# Mutational analysis of a minibinder against a JAB1/MPN/MOV34 domain protein

Target, a JAB1/MPN/MOV34 metalloenzyme domain-containing protein from an Acidobacteriota bacterium: MSSEISTEVTRSQVELAQPILDAIRRHGSEAYPHECCGALIGLGDRVIESLALSNTTEEGPRRRFLIHPEDYQAAEARAAATECELMGFYHSHPDHPALPSRYDLEHAWPFFAYIILSVRKGNPAELTAWRMLDDRSAFGAVELIGDALGHRGR

Starting design, an 88-residue minibinder: QDDDDDDDDDDDDDDDNRRYSNREKRRLLRKFILKARDILREYRKQNGSNDEEDYEFLYKQMKVNHKEVGLNLTDKDIFRIIEVLIAQ

Backbone model:
């Protein structure tokens, strides 16, 4: 049930600017009932751009979080062109919780952030963030911060 | 039982063990991948492109080189990176 998720707090955070949050939520809604995915590009802990990655038609609705060579190259090229860094990736879970699966754990790269968006009946729902622990045993939670994430100032 | 508070003598030694942040590890990984790509390109100039030979060559290089740059990559990490490099 939760063997792929650790209770260890990673103490890391990812900041999503409002336009980035809106873009990710829209991408998930537009791809529903299929999974969407994309790259997270930015500086430090702050995501500045989300790059939608192309859907593989051969996989159809079973598209899962798997970084294809072309996706990695496109994300790195975009980060270089904008003087940013590739920070990680996002994908959606249509009609499922925003929790990493065993498949996600088996295919994740270390050091990157992984954002998961739950999309329920076409509507964006929970958004979570994760990073593989150093020993690769599980994902640890990463704190998402930003104005639209209920982390308002006062 | 007078020494049950010895654990308060902290792990100040851990301050001497450099731990890279995830941002630094991502930067090291990027440099590592780019160097491996250059090495593969030179290898292919002399040997042609063959996925199995390229794979074996890259694995030997990367298994040593990731330790030298301070990355702790598993064999799984290395294999996935090789698949990206060879597919080019």
């Amino acid at each position: 049930m939760s063997s792929e998720i650790s209770t260890e707090v990673t103490r890391s955070q990812v900041e999503l600017a409002q336009p980035i949050l809106d873009a990710i939520r829209r991408h998930g809604s537009e791809a529903y009932p299929h999974e969407c995915c994309g790259a997270l590009i930015g500086l430090g802990d702050r995501v500045i751009e989300s790059l939608a990655l192309s859907n593989t038609t051969e996989e159809g609705p079973r598209r899962r979080f798997l970084i294809h060579p072309e996706d990695y190259q496109a994300a790195e090229a975009r980060a270089a062109a904008t003087e940013c860094e590739l920070m990680g990736f996002y994908h959606s879970h249509p009609d499922h919780p925003a929790l990493p699966s065993r498949y996600d754990l088996e295919h994740a790269w270390p050091f990157f952030a992984y954002i998961i968006l739950s999309v329920r009946k076409g509507n964006p729902a929970e958004l979570t963030a994760w990073r593989m622990l150093d020993d690769r045993s599980a994902f640890g939670a990463v704190e998402l911060i930003g104005d639209a994430l209920g982390h308002r100032g006062r | 039982q007078d020494d049950d508070d010895d654990d308060d003598d902290d792990d100040d030694d851990d301050d001497d063990n450099r731990r890279y942040s995830n941002r630094e590890k991502r930067r090291l990984l990027r440099k590592f991948i780019l160097k491996a790509r250059d090495i593969l390109r030179e290898y292919r100039k002399q040997n042609g492109s063959n996925d199995e030979e390229d794979y074996e060559f890259l694995y030997k290089q990367m298994k040593v080189n990731h330790k030298e740059v301070g990355l702790n990559l598993t064999d799984k990490d290395i294999f996935r990176i090789i698949e990206v490099l060879i597919a080019q």

The site on the target combined an aromatic loop (W109, P110, F111, F112), a helix face (P69, Y72, Q73, E76), a strand segment (E85, L86, M87) and the arginines R131 and R136. The binder met it with helix 2, helix 4 and the loop preceding helix 4. All structures and binding outcomes here were computed, and none was measured. The starting design served as the first lead.

## Step 1: R26K and R27A

In binder helix 2, R26 hydrogen-bonded to the target's L86 backbone and lay against M87, F111 and F112, while R27 formed a salt bridge with target E85. The variant ranked far worse than the current lead. K26 kept only the phenylalanines, and A27 had no stable contact. Losing polar attachments to the target strand probably contributed.

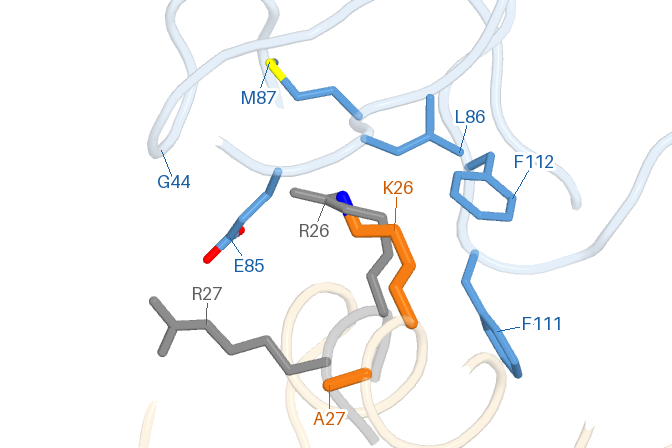
R26K and R27A near target E85, L86, M87, F111 and F112, with old side chains gray, new ones orange and target residues blue. Throughout, dashed lines are the polar contacts of just the one model drawn; some don't hold up in repeat predictions, and the text doesn't count them.

## Step 2: R26Y and D77P

R26Y replaced the same arginine, and D77P removed a helix 4 aspartate that touched target P110 and paired with R136. The pair was predicted to diminish binding sharply. No reliable pose emerged, but tyrosine lacks arginine's charged tip, and proline can disrupt a helix.

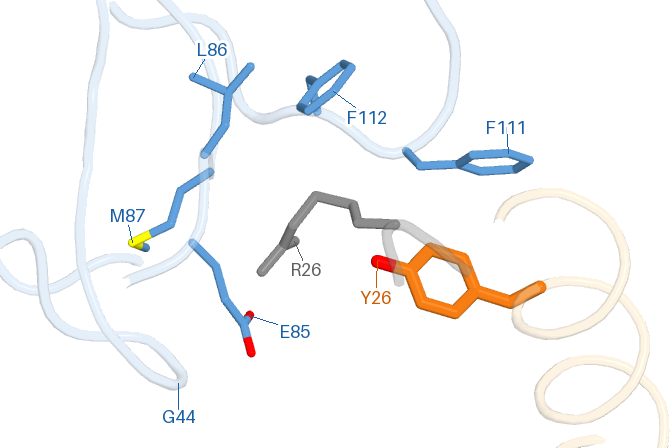
R26Y, overlaid on the earlier pose, near target L86, M87, F111 and F112.

## Step 3: R19Q and R30Y

Binder R19, in a loop, had no lasting target contact, whereas R30 in helix 2 formed a salt bridge with target E76. This design scored below the current lead. Q19 remained unengaged, Y30 touched E76 without pairing charges, and the pose shifted. The missing salt bridge was the likelier cause.

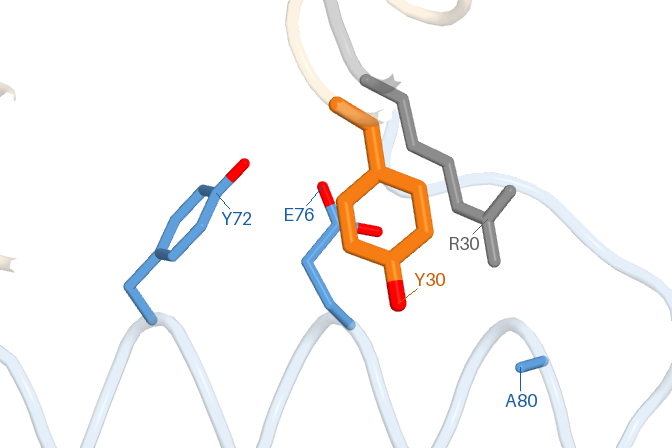
R30Y beside target Y72, E76 and A80.

## Step 4: N22P and D77S

Binder N22, early in helix 2, rested on target R131, and D77 paired with target R136. The combination was computed to be strongly unfavorable. P22 still met R131 and S77 still met P110, but the short, neutral serine lost the salt bridge, which may explain the drop.

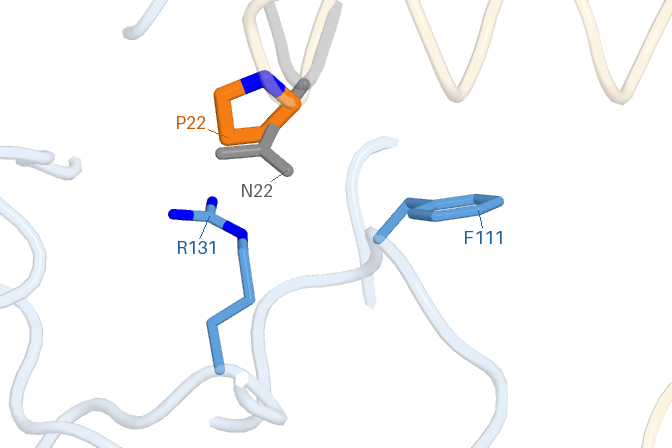
N22P beside target F111 and R131.

## Step 5: R30G and Q88R

These mutations replaced the binder's R30, partner of target E76, and its terminal Q88, which touched target Q73. The variant ranked lower. G30 only grazed target Y72, R88 found no stable partner, and the binder shifted. Glycine both removes the charge and tends to destabilize helices, so either effect could have mattered.

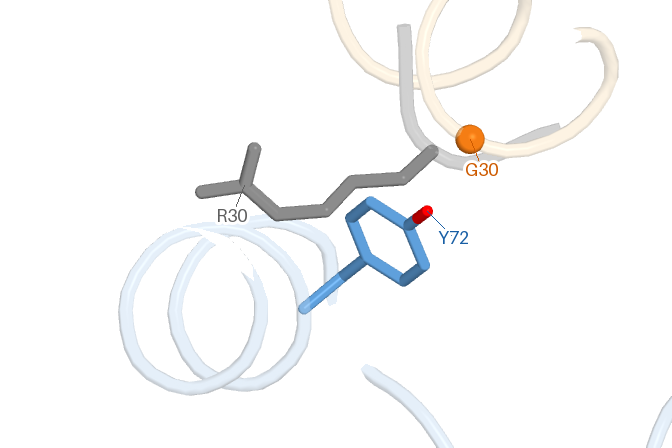
R30G near target Y72, with the old binder overlaid on the new pose.

## Step 6: I33V and Q88N

Both mutations shortened a binder side chain: I33 in helix 2 lay against target Y72, and Q88 against target Q73. They were predicted to diminish binding. N88 kept its contact, but V33 scarcely reached Y72, and binder R30 lost its salt bridge. Valine may have been too short here.

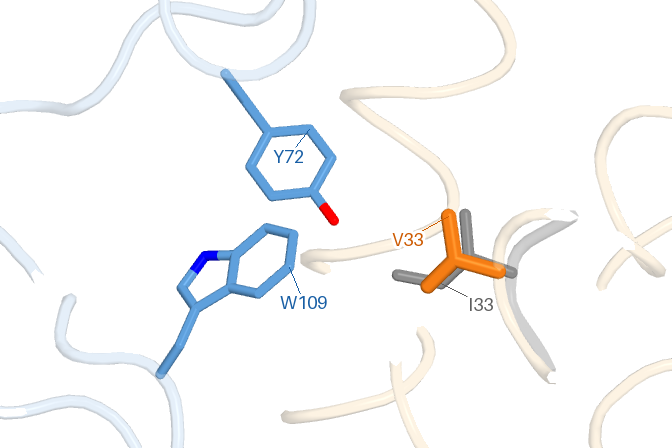
I33V near target Y72 and W109.

## Step 7: I33H and L73V

Binder I33 contacted target Y72, and the binder's loop residue L73 contacted target F111. The resulting design scored far below the current lead. H33 still met Y72, but V73 left F111 and only brushed R136. Binder L29 also lost F111, suggesting that nonpolar coverage of this ring mattered.

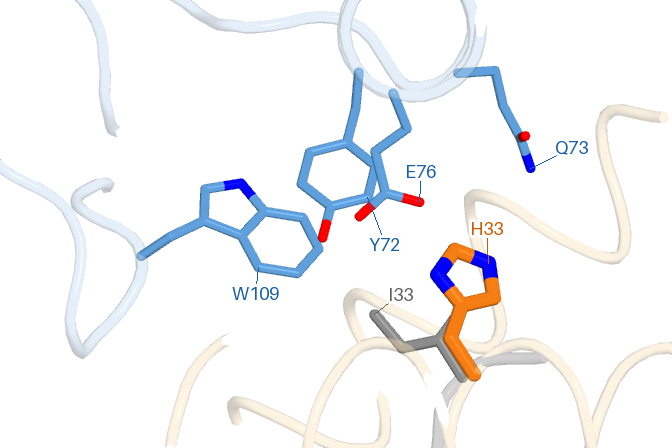
I33H among target Y72, Q73, E76 and W109.

## Step 8: R26E and L73Q

Binder R26 and L73, which both touched target F111, became an acid and an amide. The variant ranked much worse. Its placement was too uncertain to assign contacts. Plausibly, glutamate was repelled by target E85, and glutamine made a poor cover for an aromatic ring.

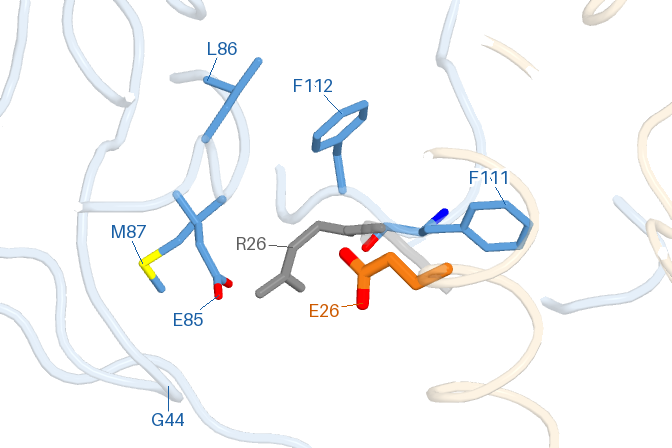
R26E, overlaid on the earlier pose, near target E85, L86, F111 and F112.

## Step 9: R26M and A87V

Binder R26 linked the target's L86 backbone to its aromatic loop, and A87 in helix 4 sat against target P69. These mutations were computed to be unfavorable. In a shifted pose, M26 lay against target L86, M87 and F112 without the hydrogen bond, and V87 hardly touched P69. Methionine seemed to mimic arginine's nonpolar stem but not its tip.

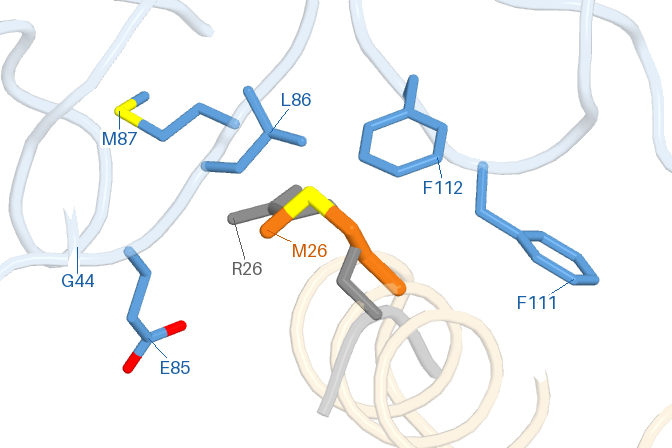
R26M near target L86, M87, F111 and F112.

## Step 10: N22Y and L71Y

Tyrosines replaced binder N22, against target R131, and the loop residue L71, against target F111. The design ranked below the current lead. Both rings reached F111, but binder L73 lost that residue and L29 lost target F112. The added bulk may have displaced existing packing.

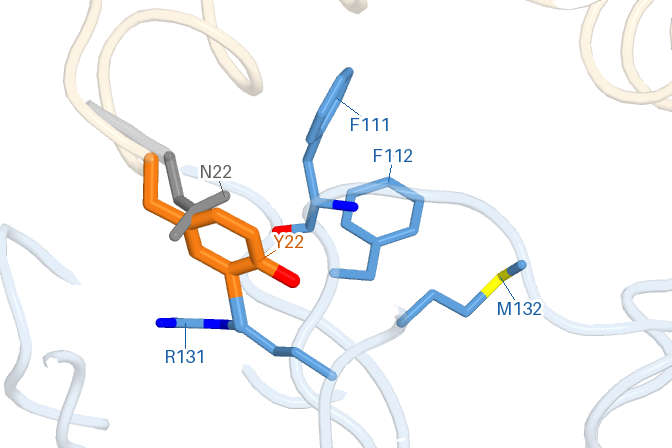
N22Y near target F111, F112 and R131.

## Step 11: N22Q and R30Y

N22Q lengthened the binder's contact with target R131, and R30Y again removed the partner of target E76. Predicted binding diminished greatly. Q22 made only glancing contacts, while Y30 met target Y72 and E76 without a salt bridge. This agreed with step 3, although the contacts did not explain the larger drop.

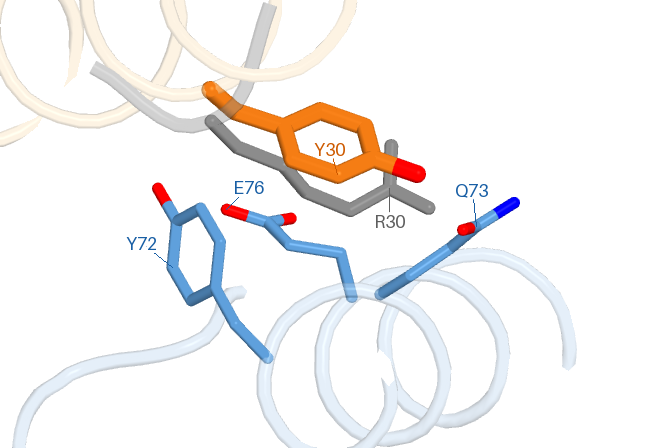
R30Y near target Y72, Q73 and E76, with the old binder overlaid on the new pose.

## Step 12: L29K and Q88L

Binder L29 in helix 2 nestled against target F111 and F112, and Q88 touched target Q73. The variant scored far lower. It adopted a different pose, with K29 touching only F111 and L88 moving to target W109. A charge was probably ill suited to the aromatic patch.

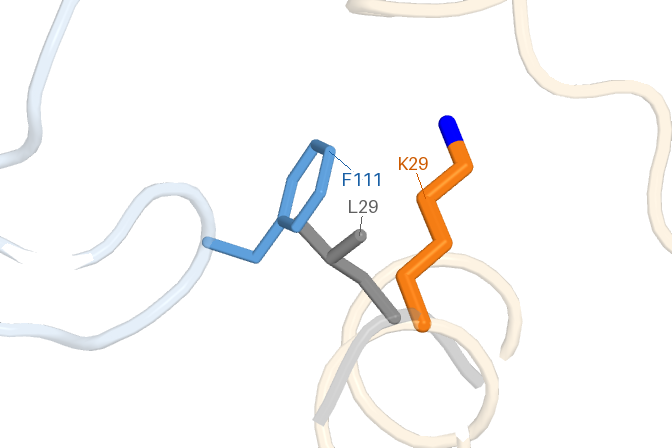
L29K beside target F111, with the old binder overlaid on the new pose.

## Step 13: N22P and E83D

N22P was revisited at the contact with target R131, now with a change to binder E83, which grazed target P69 from helix 4. This design ranked better and became the current lead. P22 and D83 kept the same contacts, which therefore did not explain the gain. Proline may suit the beginning of a helix, though neither mutation was tested alone. The result also pointed to D77S as the liability in step 4.

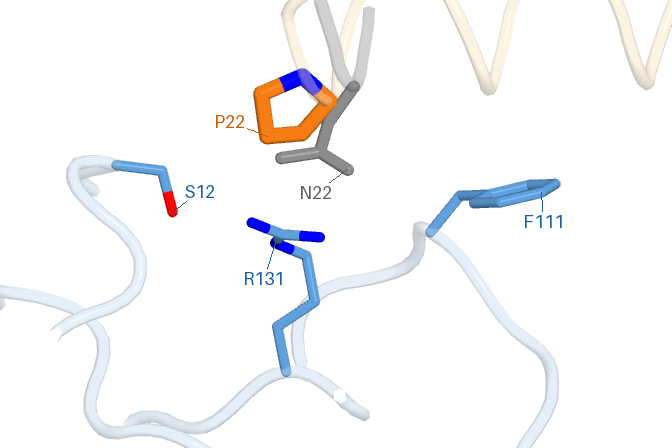
N22P near target S12, F111 and R131.

## Step 14: L29I and L73I

On the new lead, isoleucines replaced binder L29, against target F111 and F112, and L73, against F111. The variant ranked lower. I29 lost F112, I73 left F111, and binder R26 lost a hydrogen bond to the F111 backbone while gaining one to target G44. Since the size was unchanged, branching closer to the backbone probably fitted less well.

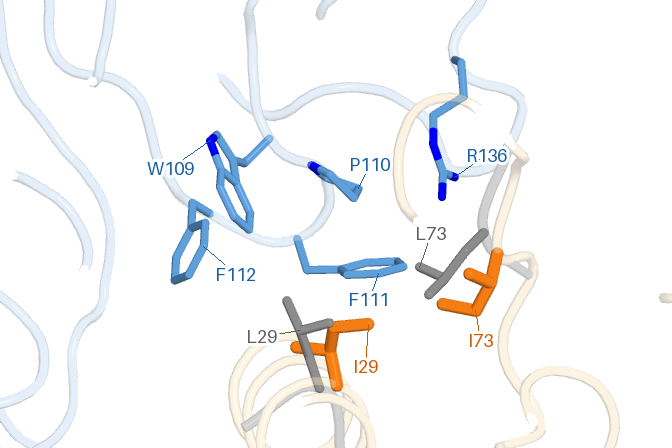
L29I and L73I near target W109, F111, F112 and R136.

## Step 15: I33M and Y43H

Binder I33 lay against target Y72, while Y43, farther along helix 2, had no persistent target contact. The pair was predicted to boost binding and was carried forward as the current lead. M33 kept Y72 and also reached target W109, whereas H43 stayed unengaged. Methionine's flexible reach was a plausible reason, but a contribution from H43 could not be excluded.

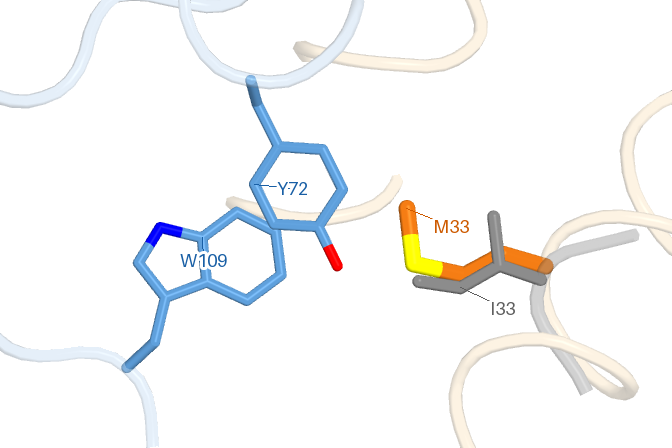
I33M beside target Y72 and W109.

## Step 16: D77S and A87L

Binder D77 touched target P110 and paired with R136, and A87 lightly contacted target P69 and Q73. The variant scored far below the current lead. It gave no dependable pose. As in step 4, loss of the aspartate was a likely cause, although leucine may also have crowded the target helix.

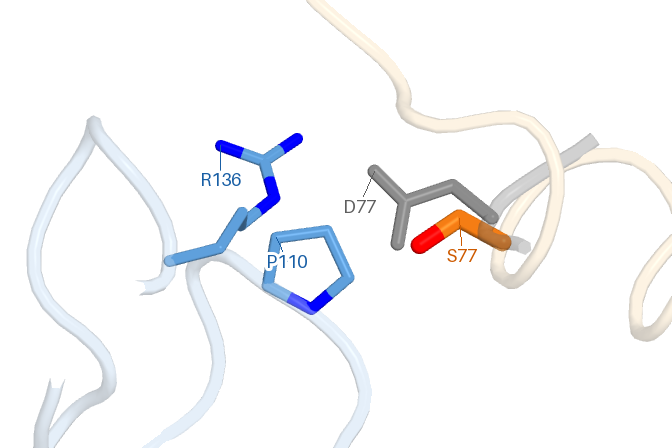
D77S, overlaid on the earlier pose, near target P110 and R136.

## Final design and interface preferences

The best design came from step 15. It carried N22P, I33M, Y43H and E83D, ranked above the start and had a confidently predicted interface.

Final sequence: QDDDDDDDDDDDDDDDNRRYSPREKRRLLRKFMLKARDILREHRKQNGSNDEEDYEFLYKQMKVNHKEVGLNLTDKDIFRIIDVLIAQ

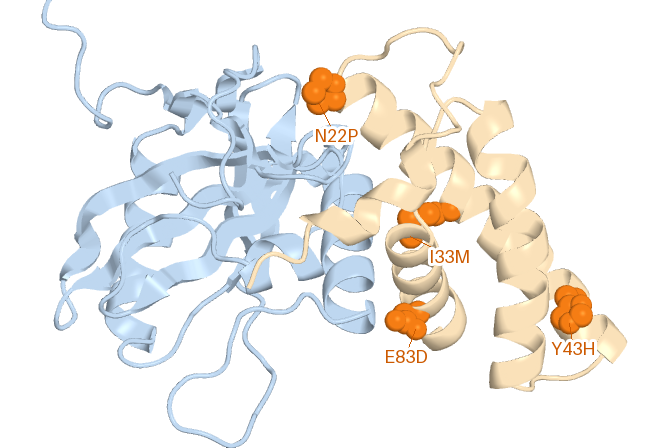
The final complex, with the target pale blue, the binder pale orange and side chains that differ from the start as orange spheres.

Because mutations came in pairs, preferences at single positions remained inferences. The predictions favored a nonpolar center, with binder leucines 29, 71 and 73 covering target F111, and M33 spanning target Y72 and W109. Binder R80, I81 and V84 also met W109 but were never varied.

Around this center, the predictions favored arginine at binder position 26, which combined aromatic packing with hydrogen bonds to the target's L86 and F111 backbones. They also favored complementary charges: binder R23 and R27 against target E85, R30 against E76, and D77 against R136. Proline at binder position 22 was favorable in combination with D83.

The predictions argued against replacing binder R26, R30 or D77, putting charged, polar or β-branched residues in place of L29 or L73, shortening residue 33, and crowding target F111 with tyrosines.